Target protein: MATVTAGFQVLPNGKDVDTDGVIPKIVEVVQNSGLTYHVGPMETVIEGSIDDVFNVIKSAQQVGIDEGASDVLTNIKLHYHKDGVSIKDKLTHVNEGMQGK

Starting antibody Fv, heavy and light chains: VH: QVQLQESGPGLVKPSETLSLTCTVSGYSLKYIGYYGWIRQPPGKGLEWIGSIYNTGTTYYNPSLKTRVTISVDTSKNQFSLKLSSVTAADTAVYYCARIVNPNEYYATPNSLVLDIWGQGTMVTVSS VL: QSALTQPPSASGSPGQSVTISCTGTSSLDIGDLYISWYQQHPGKAPKLMIYEDSNRPSGVPDRFSGSKSGNTASLTVSGLQAEDEADYYCSSVTEDGITVFGGGTKLTVL

Predicted complex (target, then binder):
């Protein structure tokens, strides 16, 4: 019920994997999720139910394997609060500071 | 490249069940994905029937909800539509479509679109 | 009866601009919702032309533009060409996850 926010990064390993070719397919998974997201240079942040968030991460991991990786290291940062957590709320103080008031 | 193709009988008798299948190629249904069914009666507009995640979670048009079942078979890479108790009013072209957030860098709420459509299949309800 | 209202037809001559409106009804205020636009040629599936009120997908010519003000969204086709003759549908996704289409506008190129 409570909305979670997760940052994740999929790091595929293996001699047969084209890591640059995997990135667009992971972005496609995120676009197909129907969730709120922000794709950054270091990680992707997603917002949704805990089940939906982990379904996206599982799909992204599987893309790495299906594209030739022998193993995948996935870094996940998950923020949970009983009343929910949103990307918008996390950015409120940053945006106000950048405006200079 | 992702493609969607509808299949099923083109003729259905009144009171029976209309049954269609959409085959997805170029993307595995083992991955998270969201798909819809849309219909268009001859000479009329588009009507959303319902949608399904690859996980089986469904959303239905309230006007059709009591007669509609949408399901997914990940092993066949297909999702399906069943519409029960059909009448002549259910005669239409039926489309399946992929539902996505269109921006690859960010998404905002309610920004979903239908970016890839099947070619459509005509279903006629007639004795 | 759609929750989004479109004129049933619109027309223009080659090279002109035509604007097609999409207005929310009492059952749906689109001021806080995104509007997308689809083009449909006879016998073909719809094609996405505009998303998030005003953005064009890759491959859609820039003579197609979208805007929204208050409860009315607009699709403008400038430099009208013969192949622009088609039906045009606006669409929105409600807060409940319901997809709604407008009734459609038949655009005729004179």
């Amino acid at each position: 019920m409570a909305t979670v926010t997760a940052g994740f990064q999929v790091l595929p390993n293996g001699k047969d994997v084209d890591t640059d070719g995997v990135i667009p397919k992971i972005v496609e998974v995120v676009q197909n999720s129907g969730l709120t997201y922000h794709v950054g240079p270091m990680e992707t942040v997603i917002e949704g139910s805990i089940d939906d968030v982990f379904n996206v991460i599982k799909s992204a991991q599987q893309v790495g394997i299906d594209e030739g990786a022998s193993d995948v290291l996935t870094n996940i940062k998950l923020h949970y609060h009983k009343d929910g957590v949103s990307i918008k709320d996390k950015l409120t103080h940053v945006n106000e500071g950048m405006q200079g008031k | 490249q992702v493609q969607l193709q509808e299949s099923g009988p083109g003729l259905v008798k009144p009171s029976e069940t209309l049954s269609l299948t959409c085959t997805v190629s170029g993307y595995s249904l083992k991955y998270i994905g969201y798909y819809g069914w849309i219909r268009q009666p001859p000479g009329k507009g588009l009507e959303w029937i319902g949608s399904i995640y690859n996980t089986g979670t469904t959303y239905y048009n309230p006007s059709l909800k009591t007669r509609v079942t949408i399901s997914v078979d990940t092993s066949k890479n297909q999702f399906s539509l069943k519409l029960s108790s059909v009448t002549a009013a259910d005669t239409a072209v039926y489309y399946c479509a992929r539902i996505v957030n269109p921006n690859e860098y960010y998404a905002t709420p309610n920004s979903l679109v239908l970016d890839i459509w099947g070619q459509g299949t005509m279903v006629t309800v007639s004795s | 009866q759609s929750a989004l209202t479109q004129p049933p037809s619109a027309s223009g001559s080659p090279g002109q601009s035509v604007t097609i409106s999409c207005t929310g009804t009492s059952s749906l205020d689109i001021g806080d919702l995104y509007i997308s636009w689809y083009q449909q040629h006879p016998g073909k599936a719809p094609k996405l032309m505009i998303y998030e009120d005003s953005n064009r997908p890759s491959g859609v010519p820039d003579r197609f533009s979208g805007s929204k003000s208050g409860n009315t969204a607009s699709l403008t086709v400038s430099g009208l060409q013969a192949e622009d003759e088609a039906d045009y549908y606006c669409s929105s996704v409600t807060e409940d996850g319901i997809t709604v289409f407008g009734g459609g506008t038949k655009l005729t190129v004179l």

The site spans two target helices (I23 to S33 and D52 to D66), a short loop (G34, L35) and a strand (T36 to V39). Numbering runs sequentially along each chain. All structures and binding effects here are computed, and none is measured. Each design is compared with the parent sequence, the best so far.

Can you tell me whether heavy P109M, replacing a proline that grazes target T36, improves or worsens binding? It is predicted to worsen it greatly, leaving no reliable pose. So light a contact explains little, but proline's rigid ring may hold the third heavy loop in shape.

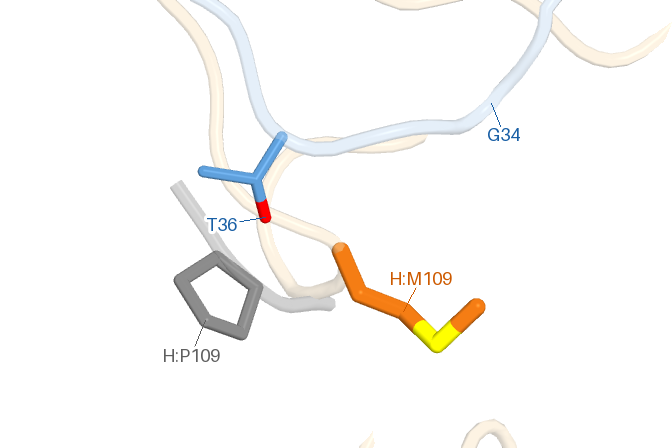
Heavy P109M near target G34 and T36, with the old side chain gray, the new one orange and target residues blue. The close-ups each come from a single predicted structure, whose polar contacts are dashed; the description keeps to bonds found in a majority of the models.

Can I order heavy I32N, R98Q, N101Q and A107N without losing binding? Heavy I32 rests against target S33 and V56, heavy R98 pairs with target E28, heavy N101 hydrogen-bonds to target Q31 and L35, and heavy A107 to the backbone of target Y37. No, predicted binding drops sharply, and the placement becomes uncertain. Lost hydrophobic contact, lost charge or crowding could each contribute.

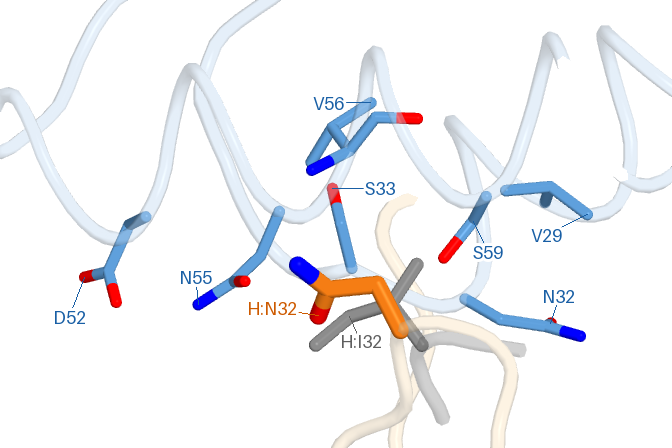
Heavy I32N near target S33, V56 and S59.

Could heavy R98K and Y106F, at the salt bridge to target E28 and the ring against target H38, cost the binder some grip? No, the modelled grip stays about the same. Lysine trades the bridge for a hydrogen bond to target N32, and phenylalanine keeps the ring contact. Both the bridge and the hydroxyl seem replaceable.

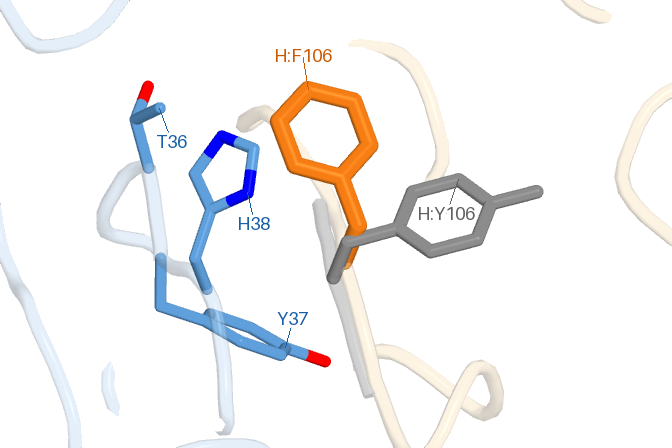
Heavy Y106F beside target H38.

Do heavy N101E and P102T improve or worsen binding? Both original residues hydrogen-bond to target Q31 through their backbones, and the asparagine also touches target Y37. The prediction is much worse, with no dependable pose. Glutamate may be too long or too charged here, and losing proline may loosen the loop.

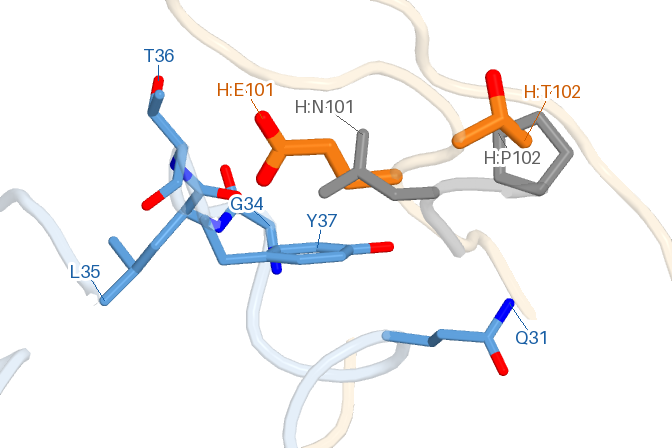
Heavy N101E and P102T laid onto the earlier pose, near target Q31 and Y37.

Is it safe to order heavy R98K, N101F, Y105H and Y106T, whose original residues meet target E28, Q31, V39 and H38 respectively? No, binding is expected to fall steeply, and no convincing complex forms. The lysine was tolerated earlier, so suspicion falls on the others, perhaps crowding at heavy 101 or the missing ring at heavy 106.

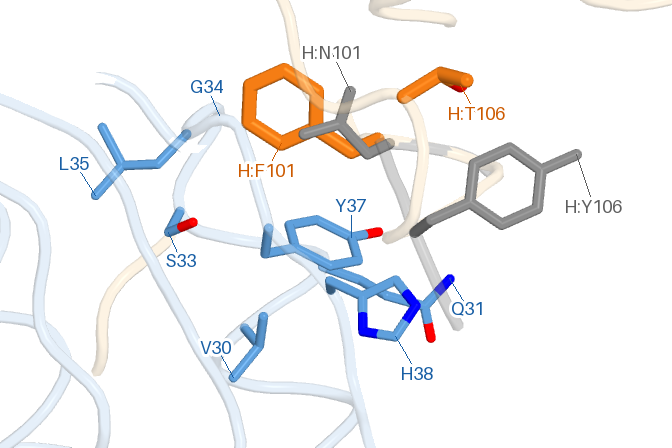
Heavy N101F and Y106T laid onto the earlier pose, near target Q31, Y37 and H38.

Could heavy G56E and E104Y loosen the grip? The glycine makes no lasting contact, and the glutamate skims target V27, Q31, Y37 and V39. No, the predicted grip tightens, and this design becomes the parent sequence. Heavy Y104 settles against target V27, while heavy Y34, Y35 and R98 gain contacts with target N32. An aromatic ring plausibly suits this largely hydrophobic patch better than a charge, though heavy E56, still clear of the target, could contribute.

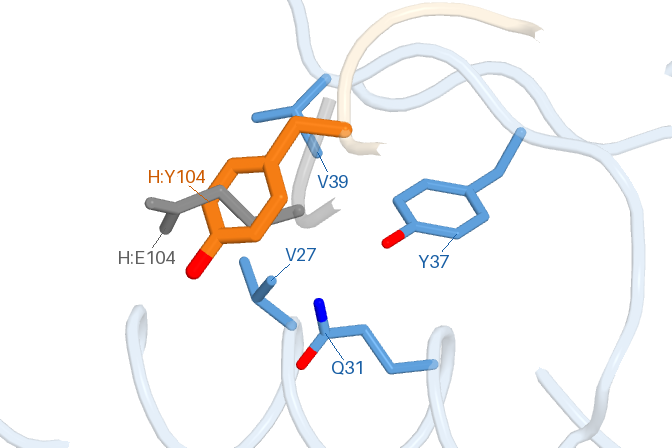
Heavy E104Y near target V27, Q31, Y37 and V39, with the old binder laid onto the new pose.

Will heavy Y35F and Y53E help or hurt? Heavy Y35 hydrogen-bonds to target N32, and heavy Y53 to target S33 and D52. They hurt predicted binding. Those bonds vanish, along with neighbouring contacts to target N32. Phenylalanine lacks the bonding hydroxyl, and glutamate may be repelled by target D52.

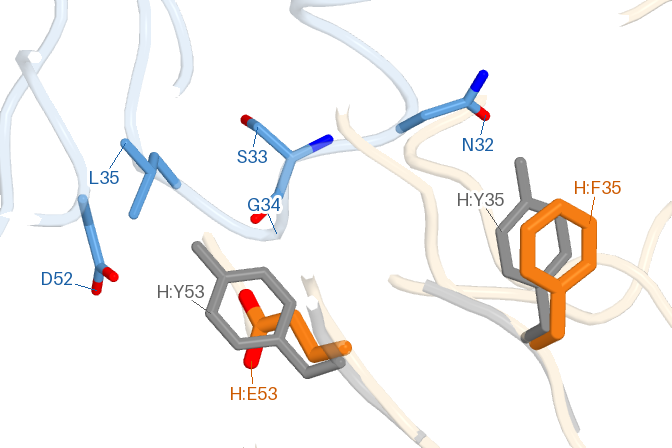
Heavy Y53E and Y35F near target N32, S33 and D52.

Can I order heavy I99Q and N110I without worry? The isoleucine's backbone bonds to target N32, and the asparagine stays off the target. No, modelled binding drops a long way. The backbone bond survives, though heavy Y53 loses its bond to target S33. That hardly explains so large a fall, and the loop's own structure may be disturbed.

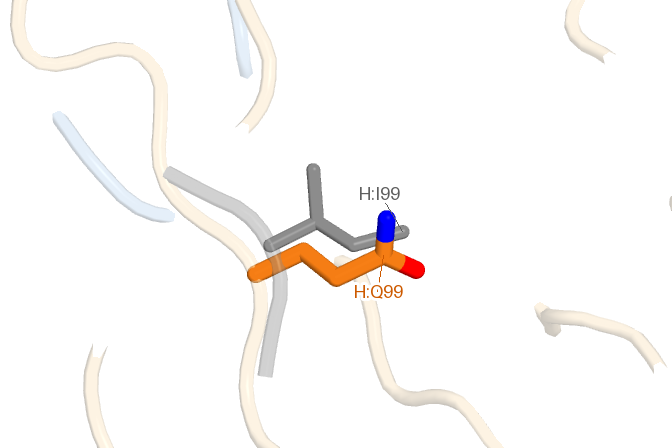
Heavy I99Q, with no target residue close enough to draw.

Could heavy I32V weaken the hold, given that isoleucine nestles against target S33, N55 and V56 and bonds through its backbone to target S59? No, the computed hold is about unchanged. Valine keeps all these contacts, so a smaller branched hydrophobic residue seems sufficient.

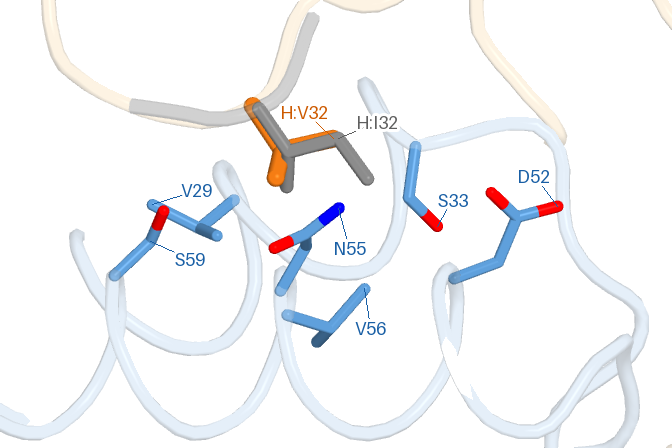
Heavy I32V among target S33, N55, V56 and S59.

Does heavy Y106W, enlarging the ring against target H38, improve or worsen binding? It worsens it in the model. Tryptophan additionally reaches target L91, but heavy N103 loses its bond to target Y37, and heavy Y104 shifts from target V27 to Y37. The extra bulk probably displaces the loop.

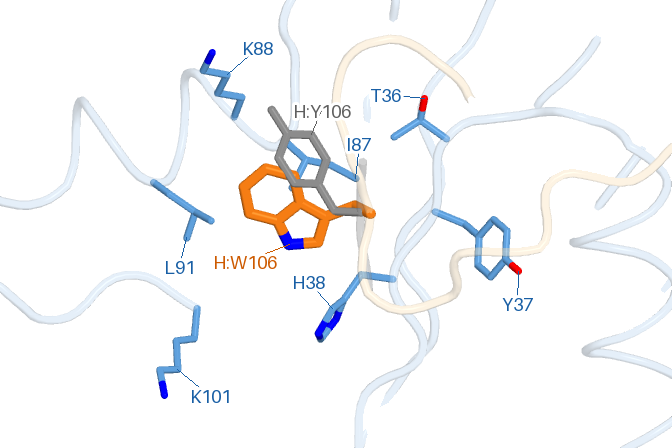
Heavy Y106W near target H38 and L91.

Can I order heavy V100T, where valine leans on target Q31 and N32, and keep binding? Yes, binding is predicted to improve, making this the parent sequence. Threonine hydrogen-bonds to target N32 and the backbone of target Q31, although heavy Y34, Y35 and I99 lose their bonds to target N32. A hydroxyl on a valine-sized side chain apparently suits this polar helix end.

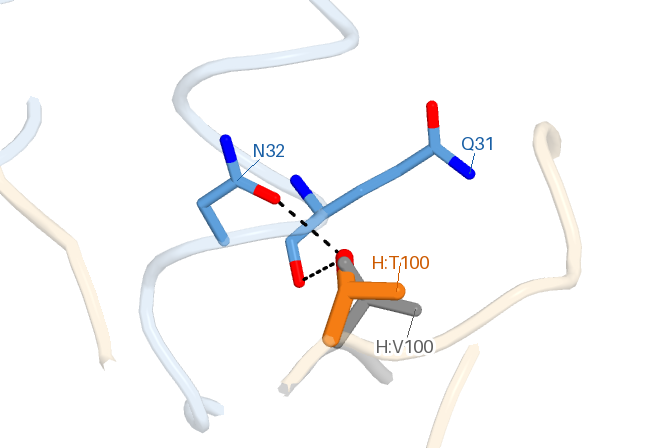
Heavy V100T beside target Q31 and N32.

Could heavy Y34W and light D96G cost some grip, when the tyrosine only brushes target N32 and the aspartate has no regular contact? No, the predicted grip stays much as before. Tryptophan skims target N32, S33 and G34, and glycine adds no contact, so both positions look peripheral.

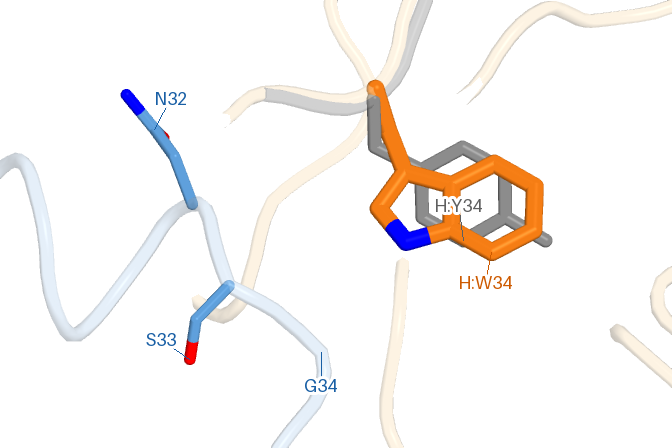
Heavy Y34W near target N32, S33 and G34.

Is heavy Y31H a gain or a loss? The tyrosine lies against target V29, S59, Q62 and V63 and hydrogen-bonds to target D66. It is a predicted loss. Histidine gives up target V29 and D66, probably because it is too short to span both helices.

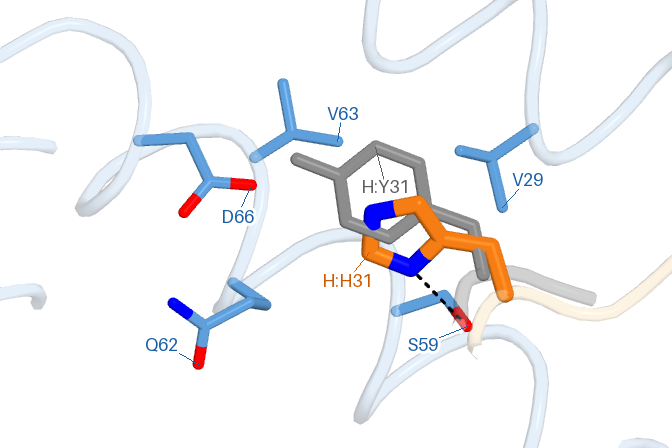
Heavy Y31H near target V29, S59, Q62, V63 and D66.

Can I safely order heavy T57R, replacing a threonine that stands clear of the target? Yes, computed binding holds about steady. Arginine forms a salt bridge with target D52, but an exposed ion pair may barely repay the water it displaces.

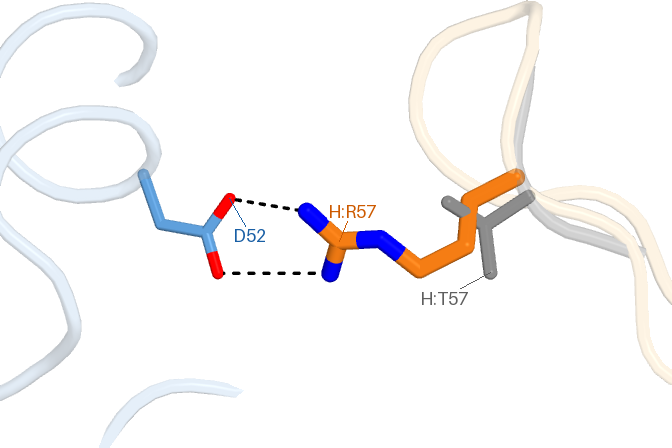
Heavy T57R beside target D52.

Could heavy I32V, Y34W, T57R and N101A together loosen the grip? Heavy I32 touches target S33, V56 and S59, heavy Y34 grazes target N32, heavy T57 is clear, and heavy N101 meets target Q31 and Y37. No, the predicted grip tightens, and all four changes are kept. Valine also reaches target V29 and N55, arginine pairs with target D52, and tryptophan remains peripheral. Alanine preserves the backbone bonds and the contact with target Y37, suggesting that a small side chain suffices. The other three changes looked neutral earlier, but alanine is never tried alone, so the gain belongs to the combination.

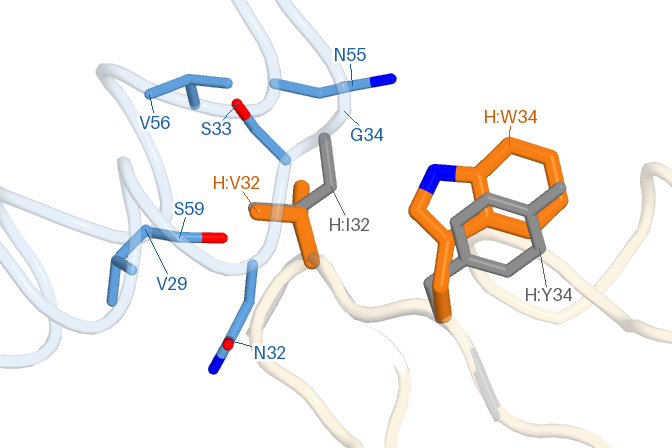
Heavy I32V and Y34W near target V29, N32, S33 and V56.

The best design carries heavy I32V, Y34W, G56E, T57R, V100T, N101A and E104Y. It is predicted to bind far better than the start, with a confidently modelled interface.

Final sequences: VH: QVQLQESGPGLVKPSETLSLTCTVSGYSLKYVGWYGWIRQPPGKGLEWIGSIYNTERTYYNPSLKTRVTISVDTSKNQFSLKLSSVTAADTAVYYCARITAPNYYYATPNSLVLDIWGQGTMVTVSS VL: QSALTQPPSASGSPGQSVTISCTGTSSLDIGDLYISWYQQHPGKAPKLMIYEDSNRPSGVPDRFSGSKSGNTASLTVSGLQAEDEADYYCSSVTEDGITVFGGGTKLTVL

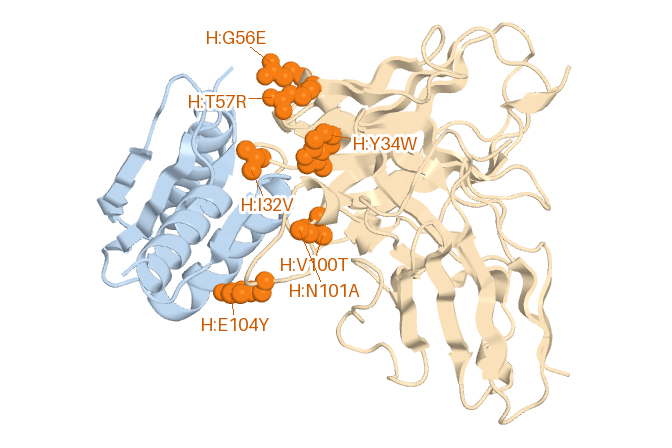
The whole final complex, with the target pale blue, the binder pale orange and side chains differing from the start as orange spheres.

The predictions favor a heavy-chain interface that grips both helices and follows the strand. Between the helices, they favor tyrosine at heavy 31, reaching target D66, a branched hydrophobic residue at heavy 32, and tyrosine at heavy 53 against target S33. Target Q31 and N32 suit threonine at heavy 100 and a small residue at heavy 101. Along the strand, heavy 105 and 107 supply backbone bonds, flanked by tyrosine at heavy 104 and tyrosine or phenylalanine at heavy 106. Positive charges at heavy 30, 57 and 98 complement target D66, D52 and E28, though an added bridge alone brings no clear gain.

The predictions argue against histidine at heavy 31, tryptophan at heavy 106 and replacing heavy P109. With less certainty, since these changes come in groups, they also discourage larger residues at heavy 101, an acid at heavy 53, and disturbing heavy I99, P102 or N110.